Researcher: The target is a DUF192 domain-containing protein from an Actinomycetes bacterium.

Target sequence: MTPSVVLEPGGVVLATRVRRARTLRERTRGLVGAPELVPGECLWIERPAHSLPGDAVHTFGMRYAVDVLFCDRDGGVRHVIHGLRPGRVSRFVPGARYVLELPAGTLDNDLAPGGRIIID

Starting minibinder: MSILDRAFDVIHEVVKNDPKVDAKFAKALQGIVAKEPFMTKKELNKALGPVLKAAYAYAKKNGSKYTNDVLDLIKEVQ

Co-folded model of the target and the binder:
Amino acid sequence: MTPSVVLEPGGVVLATRVRRARTLRERTRGLVGAPELVPGECLWIERPAHSLPGDAVHTFGMRYAVDVLFCDRDGGVRHVIHGLRPGRVSRFVPGARYVLELPAGTLDNDLAPGGRIIID
Amino acid sequence: MSILDRAFDVIHEVVKNDPKVDAKFAKALQGIVAKEPFMTKKELNKALGPVLKAAYAYAKKNGSKYTNDVLDLIKEVQ
Repeated sequence: MTPSVVLEPGGVVLATRVRRARTLRERTRGLVGAPELVPGECLWIERPAHSLPGDAVHTFGMRYAVDVLFCDRDGGVRHVIHGLRPGRVSRFVPGARYVLELPAGTLDNDLAPGGRIIID
Repeated sequence: MSILDRAFDVIHEVVKNDPKVDAKFAKALQGIVAKEPFMTKKELNKALGPVLKAAYAYAKKNGSKYTNDVLDLIKEVQ
């Protein structure tokens, strides 16, 4: 079984199925050309040694919106995007070390930076 | 596989052990991905040329066993 993705505080399970983007193509294209995320699934994108500028995401070539979490190396949530629409580029998020993409509507509308992601 | 995806895969093998260089190529290729839906094949090939040439120079300098694979892609997009 794949690990669960849990938001603390509160113990909210965001995903029970983790799809990892490992190659240069997978990390850069994200979900383009891959099956659409289903409820309970997330895409985990971690770029090697991308510490100084942080990270940003794009949705070019996508056909649906996604929720996005930008996390630092300790899992701290630095930025949240609800329903990032296709054909967009996010702002640059300093300190972001990995990104989780989830089906649109997965993240509570009140979720703000300050929580922590635990992957167990 | 598209020529862009083939470039991704070869460049990955060339740079995967150098995270800073990997990140630089990822950024360059992301710019092409953003425009790909609006490009003709000729425009895509023209955009890929400079990126592939940079990958070739890096591969050659570092003795990558994928140097000739990059060169073959350069010849294909010319």

Modeller: All structures and binding effects here are computed predictions, not experimental measurements.

Researcher: Could you help me understand how the binder mutations L4→T and L29→N affect recognition? L4 only grazes the target's R29, while L29 rests against its L24.

Modeller: Predicted recognition suffers badly, with no reliable bound arrangement, so the starting design remains the incumbent. Replacing leucines with polar residues may weaken both the hydrophobic contact with target L24 and the binder's own packing.

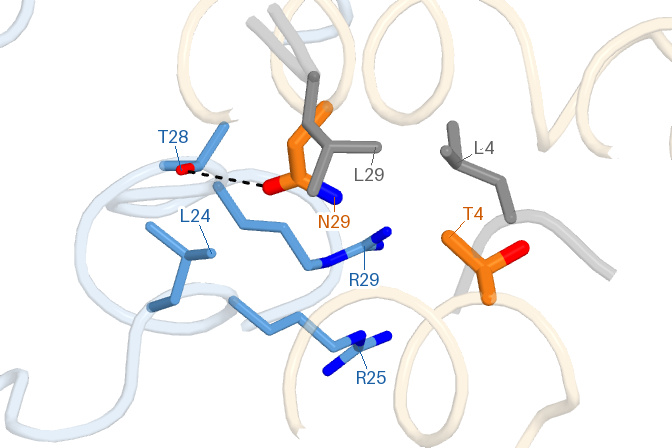
L4→T and L29→N near target L24, R25, T28 and R29, with old side chains gray, new ones orange and target residues blue. These views use one predicted model apiece and draw its polar contacts as dashes; the discussion ignores those that don't recur across predictions.

Researcher: Does binding survive P19→R, L29→I and A34→Y intact? The original residues touch target P48, L24 and F60, respectively.

Modeller: No, it is predicted to weaken sharply, and the variant finds no convincing position. Arginine could be repelled by this arginine-rich site, or tyrosine could be too bulky, but the effects can't be separated.

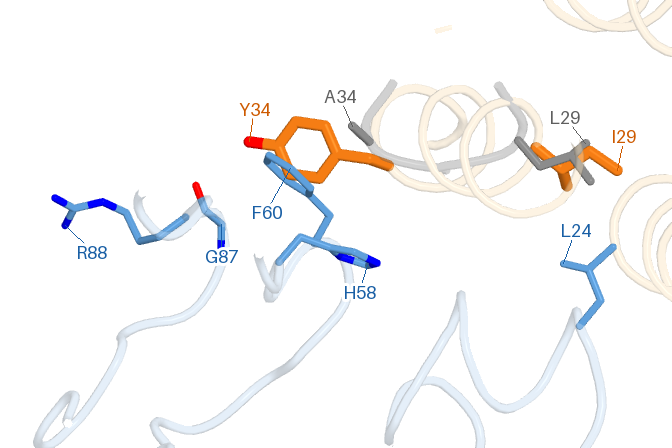
A34→Y and L29→I, overlaid on the incumbent's pose, near target L24, H58 and F60.

Researcher: Before I order L4→V, F8→H and I11→F, do they hurt binding? L4 is peripheral, F8 lies against target L24, R25 and T28, and I11 also meets that L24.

Modeller: Yes, predicted binding suffers greatly, and no dependable complex emerges. A more polar ring at 8 and a larger one at 11 may spoil the first helix's fit around target L24.

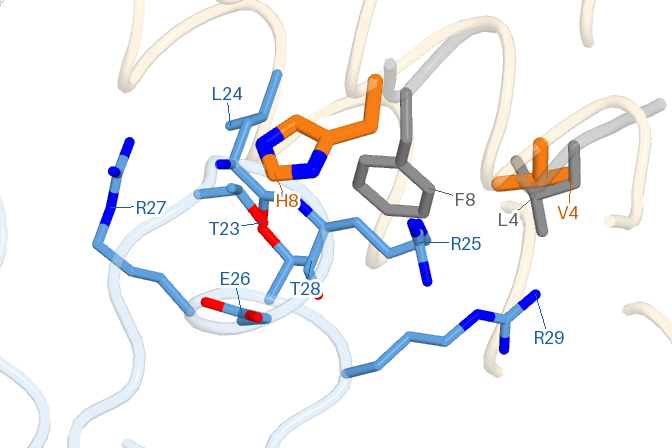
F8→H and L4→V, overlaid on the incumbent's pose, near target L24, R25, T28 and R29.

Researcher: What do D22→L, G31→Q and V33→N do to recognition? D22 forms a salt bridge with target R27 and touches P48. G31 has no lasting contact, and V33 brushes target T28, R29 and H58.

Modeller: Predicted recognition falls steeply, leaving the placement uncertain. The variant gives up a charge pair and puts a polar amide in place of a hydrophobic valine; either might matter.

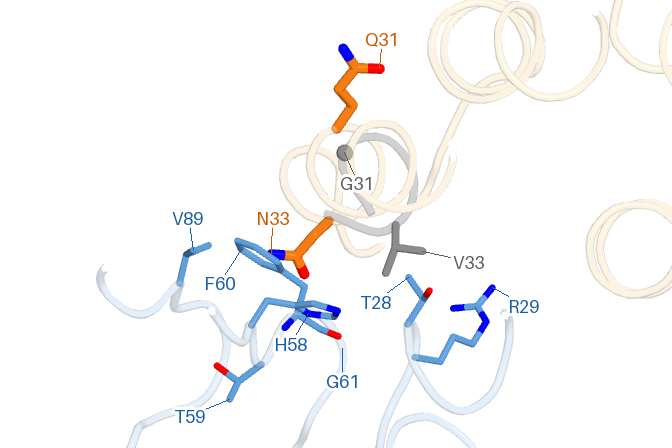
V33→N and G31→Q, overlaid on the incumbent's pose, near target T28, R29, H58 and F60.

Researcher: Does binding withstand H12→F, Q30→R and A34→Y? H12 touches target T23 and L24 and hydrogen-bonds to the latter's backbone. Q30 meets target H58, and A34 meets F60.

Modeller: No, modelled binding is far weaker, with no trustworthy pose. Phenylalanine's side chain cannot make that hydrogen bond, and arginine adds positive charge facing a positive surface. Both are plausible causes.

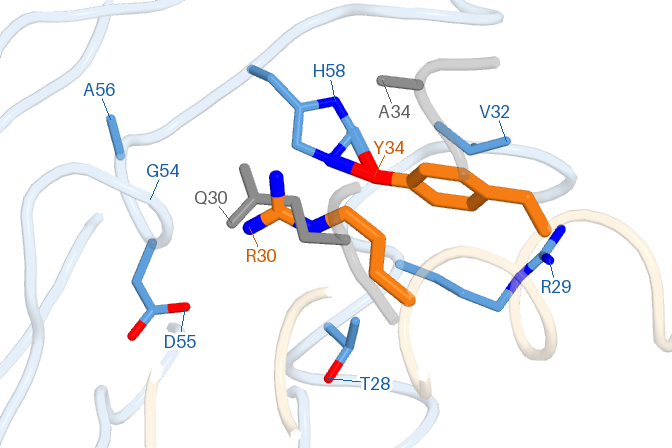
Q30→R and A34→Y near target T28, R29, A56 and H58.

Researcher: Would ordering L4→Q, D5→W and Q30→T cost me binding? L4 skims target R29, D5 forms a salt bridge with it and touches R25, and Q30 contacts target H58.

Modeller: Yes, a large loss is predicted, and the binder has no clear docking position. Tryptophan removes a negative charge beside target arginines, which may contribute.

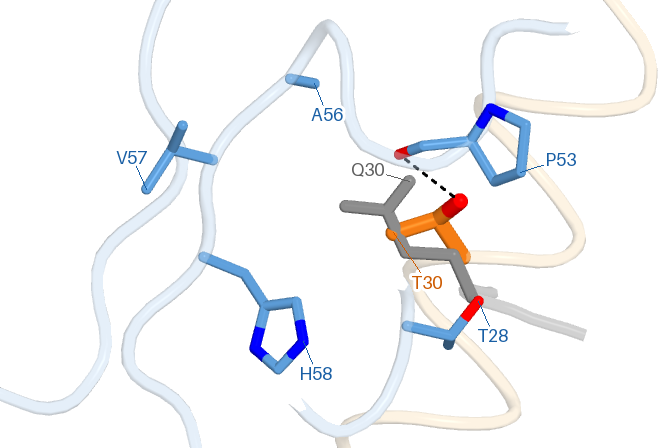
Q30→T near target T28, A56 and H58.

Researcher: I wonder how L4→F, I11→M and H12→R affect recognition. L4 sits at the fringe, I11 and H12 contact target L24, and H12 supplies the backbone hydrogen bond.

Modeller: Recognition is expected to suffer severely; no credible complex forms. Arginine near target R25 may be unwelcome, though the hydrophobic swaps could also disturb the fit.

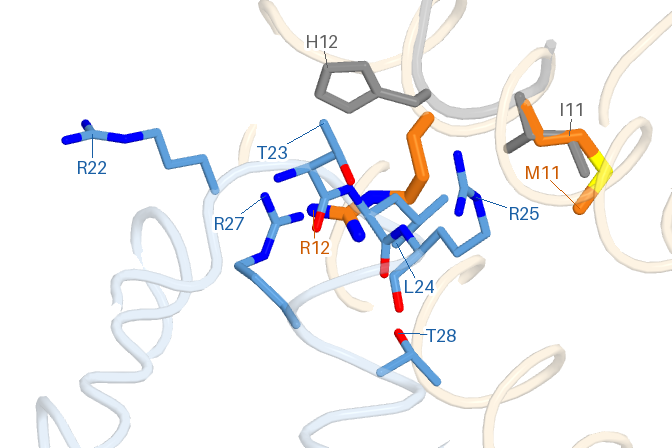
H12→R and I11→M, overlaid on the incumbent's pose, near target R22, T23, L24 and R25.

Researcher: Does binding survive F8→I and A34→M? F8 covers target L24, R25 and T28, while A34 touches F60.

Modeller: No, it weakens greatly in the prediction, without a settled pose. Isoleucine branches close to the backbone and may fit poorly where the ring sits, but this variant alone can't assign blame.

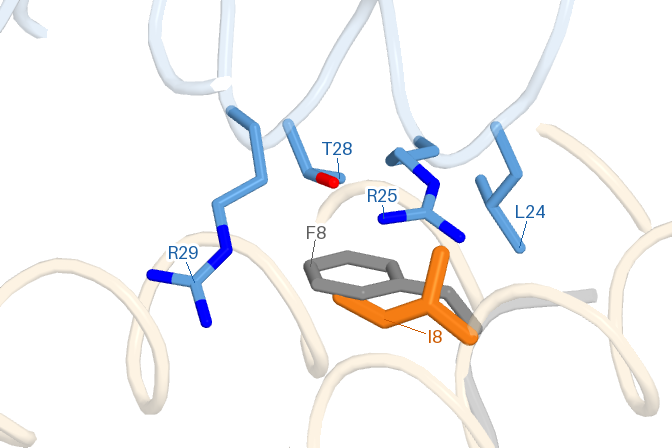
F8→I near target L24, R25, T28 and R29.

Researcher: Before F8→L and A34→M go on the order sheet, do they hurt binding? They replace the same residues, facing the same target patches.

Modeller: No, they are predicted to help, and this variant becomes the incumbent. L8 keeps phenylalanine's partners, while M34 reaches target H58, F60 and V89. Binder K20 gains target H50, V33 gains T28 and F38 gains F60, although P19 loosens from P48.

Only position 8 differs from the previous variant, so leucine is clearly preferred to isoleucine here, perhaps because its branching suits the helix and the surface better. The gain over the start belongs to both mutations together.

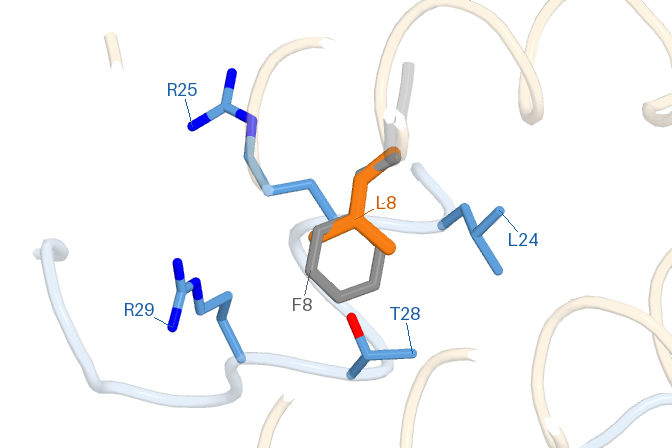
F8→L near target L24, R25, T28 and R29.

Researcher: Help me understand the effect of D9→E, M34→Q and F38→L. D9 forms a salt bridge with target R25, M34 spans H58, F60 and V89, and F38 leans on F60.

Modeller: Predicted recognition suffers, so the incumbent stays. E9 still touches target R25 but loses the salt bridge, which binder D5 picks up. Q34 keeps only target H58, and L38 has no stable partner. Losing hydrophobic cover over target F60 and V89 is a likely cost.

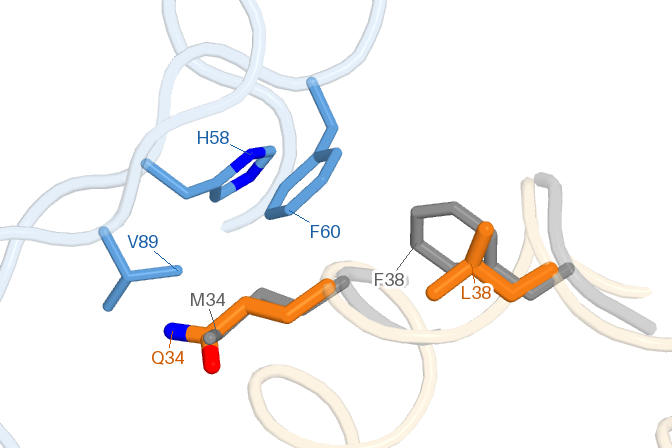
M34→Q and F38→L near target H58, F60 and V89.

Researcher: Does binding come through P19→Q, Q30→Y and E36→Y intact? P19 now grazes target P48 and H50, Q30 lightly touches the region around T28 and H58, and E36 pairs with target R29.

Modeller: No, predicted binding drops sharply. Y30 settles against target T28, R47 and H58, hydrogen-bonding to R47 and the A56 backbone. But Q19 and Y36 hold nothing, binder H12 loses its hydrogen bond, and K20 and L29 lose their contacts. Tyrosine's local gains apparently cannot offset those losses and the missing salt bridge.

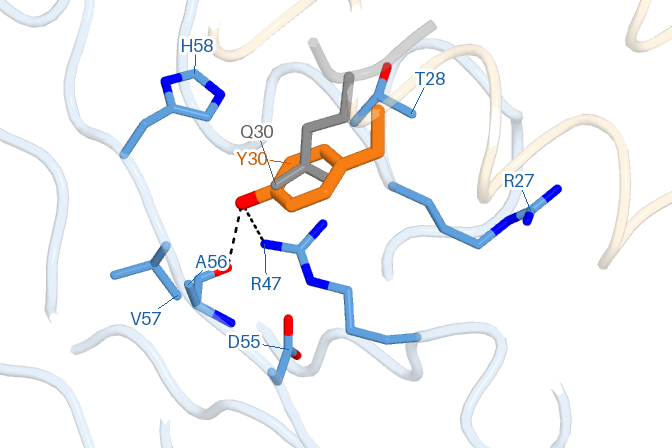
Q30→Y near target T28, R47, A56 and H58.

Researcher: Is there any harm in ordering L8→D and M34→A? L8 contacts target L24, R25 and T28, and M34 contacts H58, F60 and V89.

Modeller: Yes, modelled binding suffers heavily, and the pose becomes unreliable. Aspartate probably puts charge where hydrophobic packing is needed, despite the nearby arginines, while alanine gives up methionine's reach.

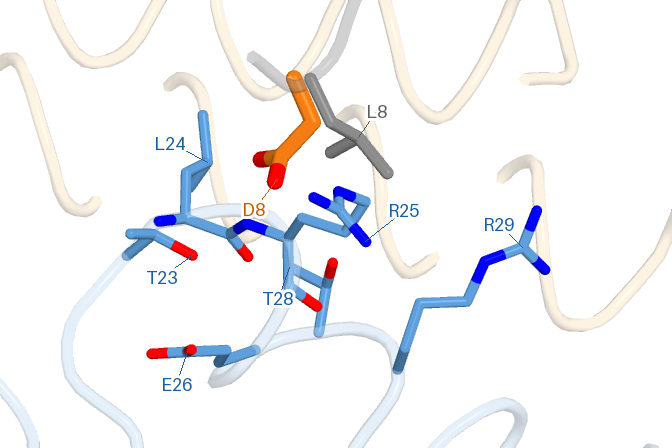
L8→D, overlaid on the incumbent's pose, near target L24, R25 and T28.

Researcher: How does recognition respond to L4→W and K20→S? L4 hardly reaches target R29, and K20 lies against H50.

Modeller: It is predicted to be much poorer, with no well-defined complex. Serine may be too short for target H50, or tryptophan may crowd the binder's helices. Such modest contacts don't really explain so large a loss.

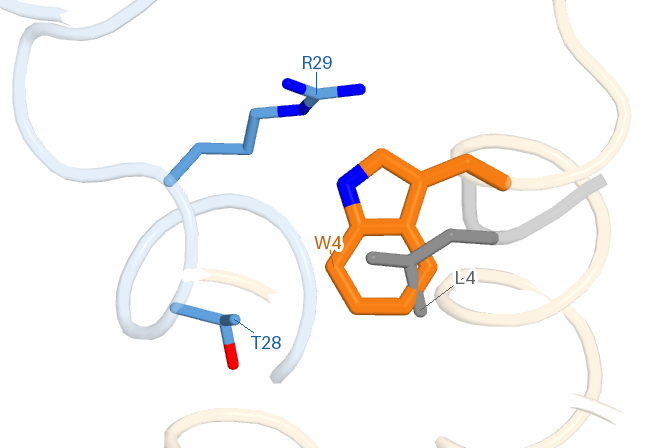
L4→W near target T28 and R29.

Researcher: Does binding survive D22→L, A26→E and A28→I? D22 pairs with target R27, A26 just brushes L24, R27 and T28, and A28 has no regular target contact.

Modeller: Yes, and it is predicted to improve, making this the incumbent. E26 takes over the salt bridge with target R27 and lies against L24 and P48. L22 touches target L24, while I28 stays off the interface. Binder P37 gains target F60 as M34 leaves it, and L29 leaves target L24.

D22→L also appears in the earlier variant with V33→N, which has no replacement acid. Moving the charge about a helical turn may free position 22 for hydrophobic packing, though no mutation is isolated.

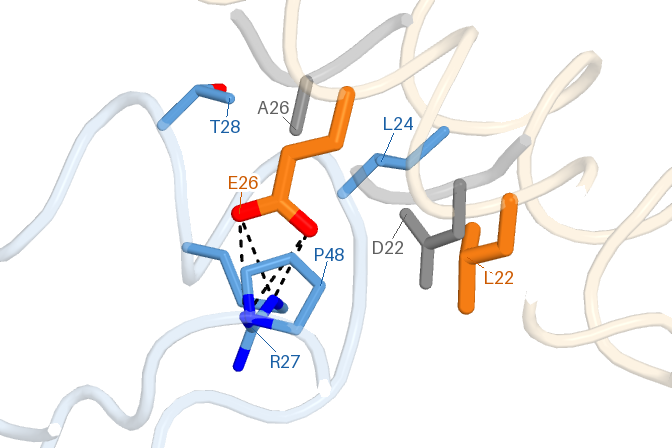
A26→E and D22→L near target L24, R27, T28 and P48.

Researcher: Before I order L8→K and F38→M, will they hurt binding? L8 now rests on target L24 and R25, and F38 on F60.

Modeller: Yes, a severe loss is expected, with no convincing placement. Lysine brings positive charge beside target R25 and L24, and methionine removes an aromatic partner for F60. Both could be costly.

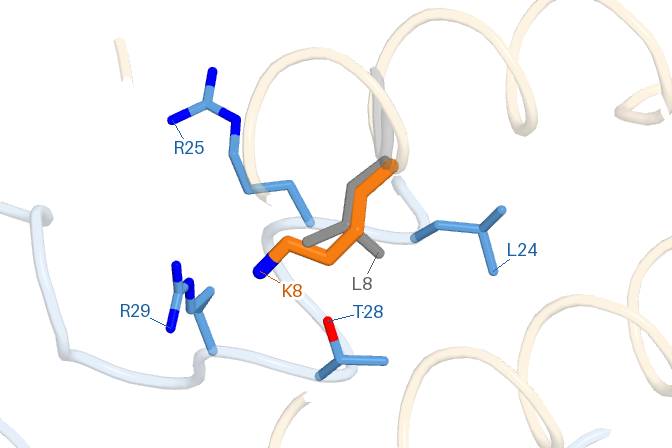
L8→K, overlaid on the incumbent's pose, near target L24, R25, T28 and R29.

Researcher: I wonder what I11→W, H12→Y and Q30→L do to recognition. I11 touches target L24, H12 meets T23 and bonds to L24's backbone, and Q30 now contacts T28.

Modeller: Predicted recognition suffers greatly, and the docking is uncertain. Large neighbouring rings may crowd target L24 and displace the hydrogen bond. The part played by L30 is unclear.

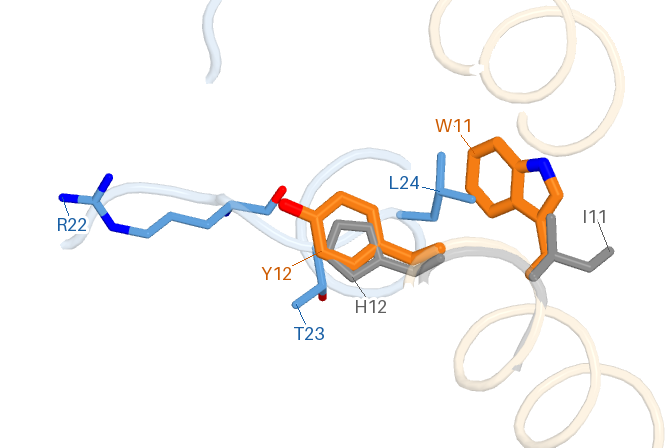
H12→Y and I11→W, overlaid on the incumbent's pose, near target R22, T23 and L24.

Researcher: Does binding remain intact with L8→D, E26→P and M34→A? L8 sits on target L24 and R25, E26 pairs with R27, and M34 touches H58 and V89.

Modeller: No, computed binding is far weaker, and no reliable pose appears. L8→D with M34→A already fares badly, and proline additionally removes the salt bridge and probably distorts the second helix.

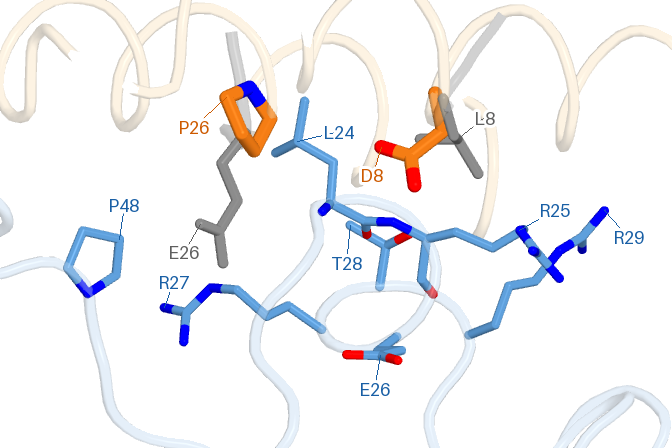
L8→D and E26→P, overlaid on the incumbent's pose, near target L24, R25, R27 and P48.

Researcher: Before I add H12→D, K27→Q and G31→Q to the order, do they hurt binding? H12 touches target T23 and L24 and bonds to the L24 backbone. Neither K27 nor G31 holds a target contact.

Modeller: No, they help in the prediction, and this variant becomes the incumbent. D12 keeps the hydrogen bond and the contact with target L24, and Q27 reaches target L52. Q31 makes no steady contact, and binder L22 leaves target L24.

Adding an acid and removing a lysine plausibly suits this positive site, while replacing glycine may steady the helix. The credit can't be divided among them.

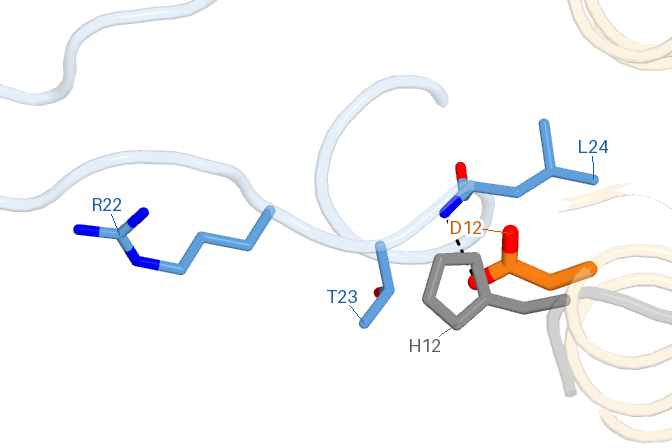
H12→D near target R22, T23 and L24.

Researcher: Which design is best overall?

Modeller: That one, carrying F8→L, H12→D, D22→L, A26→E, K27→Q, A28→I, G31→Q and A34→M. It is predicted to bind far better than the start, with a confidently modelled interface.

Final sequence: MSILDRALDVIDEVVKNDPKVLAKFEQILQQIVMKEPFMTKKELNKALGPVLKAAYAYAKKNGSKYTNDVLDLIKEVQ

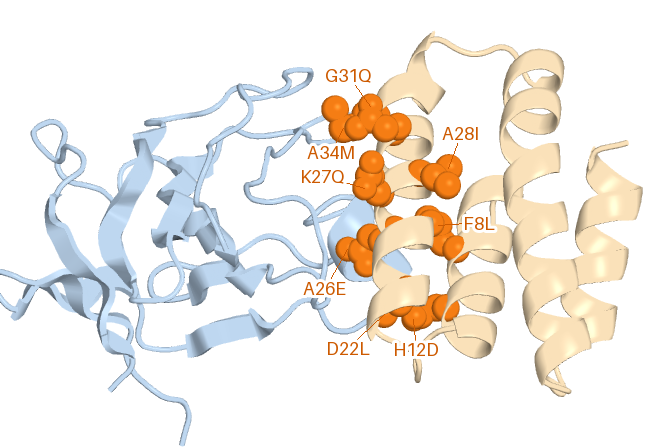
The final complex, with the target pale blue, the binder pale orange and side chains that differ from the start shown as orange spheres.

Researcher: So what does this target want from a binder?

Modeller: The predictions favor hydrophobic packing surrounded by acidic side chains. On the binder's first helix, leucine at 8 and isoleucine at 11 cover target L24, and aspartate at 12 bonds to its backbone. The acids pair with target arginines: D5 and E36 with R29, D9 with R25, and E26 with R27 and R47.

The second helix extends the hydrophobic contact. Binder L22 and A23 meet target P48, V33 meets T28, M34 reaches H58 and V89, and P37 and F38 cover F60. Longer polar side chains add contacts: binder K20 with target H50, Q27 with L52, and Q30 with T28.

The predictions disfavor isoleucine at 8, the clearest single comparison. More tentatively, since those mutations come in groups, they argue against charge at 8, bulky replacements at 11 and 12, a polar residue at 33, proline at 26, added positive charge at the interface, and removing an acid without giving its target arginine another partner.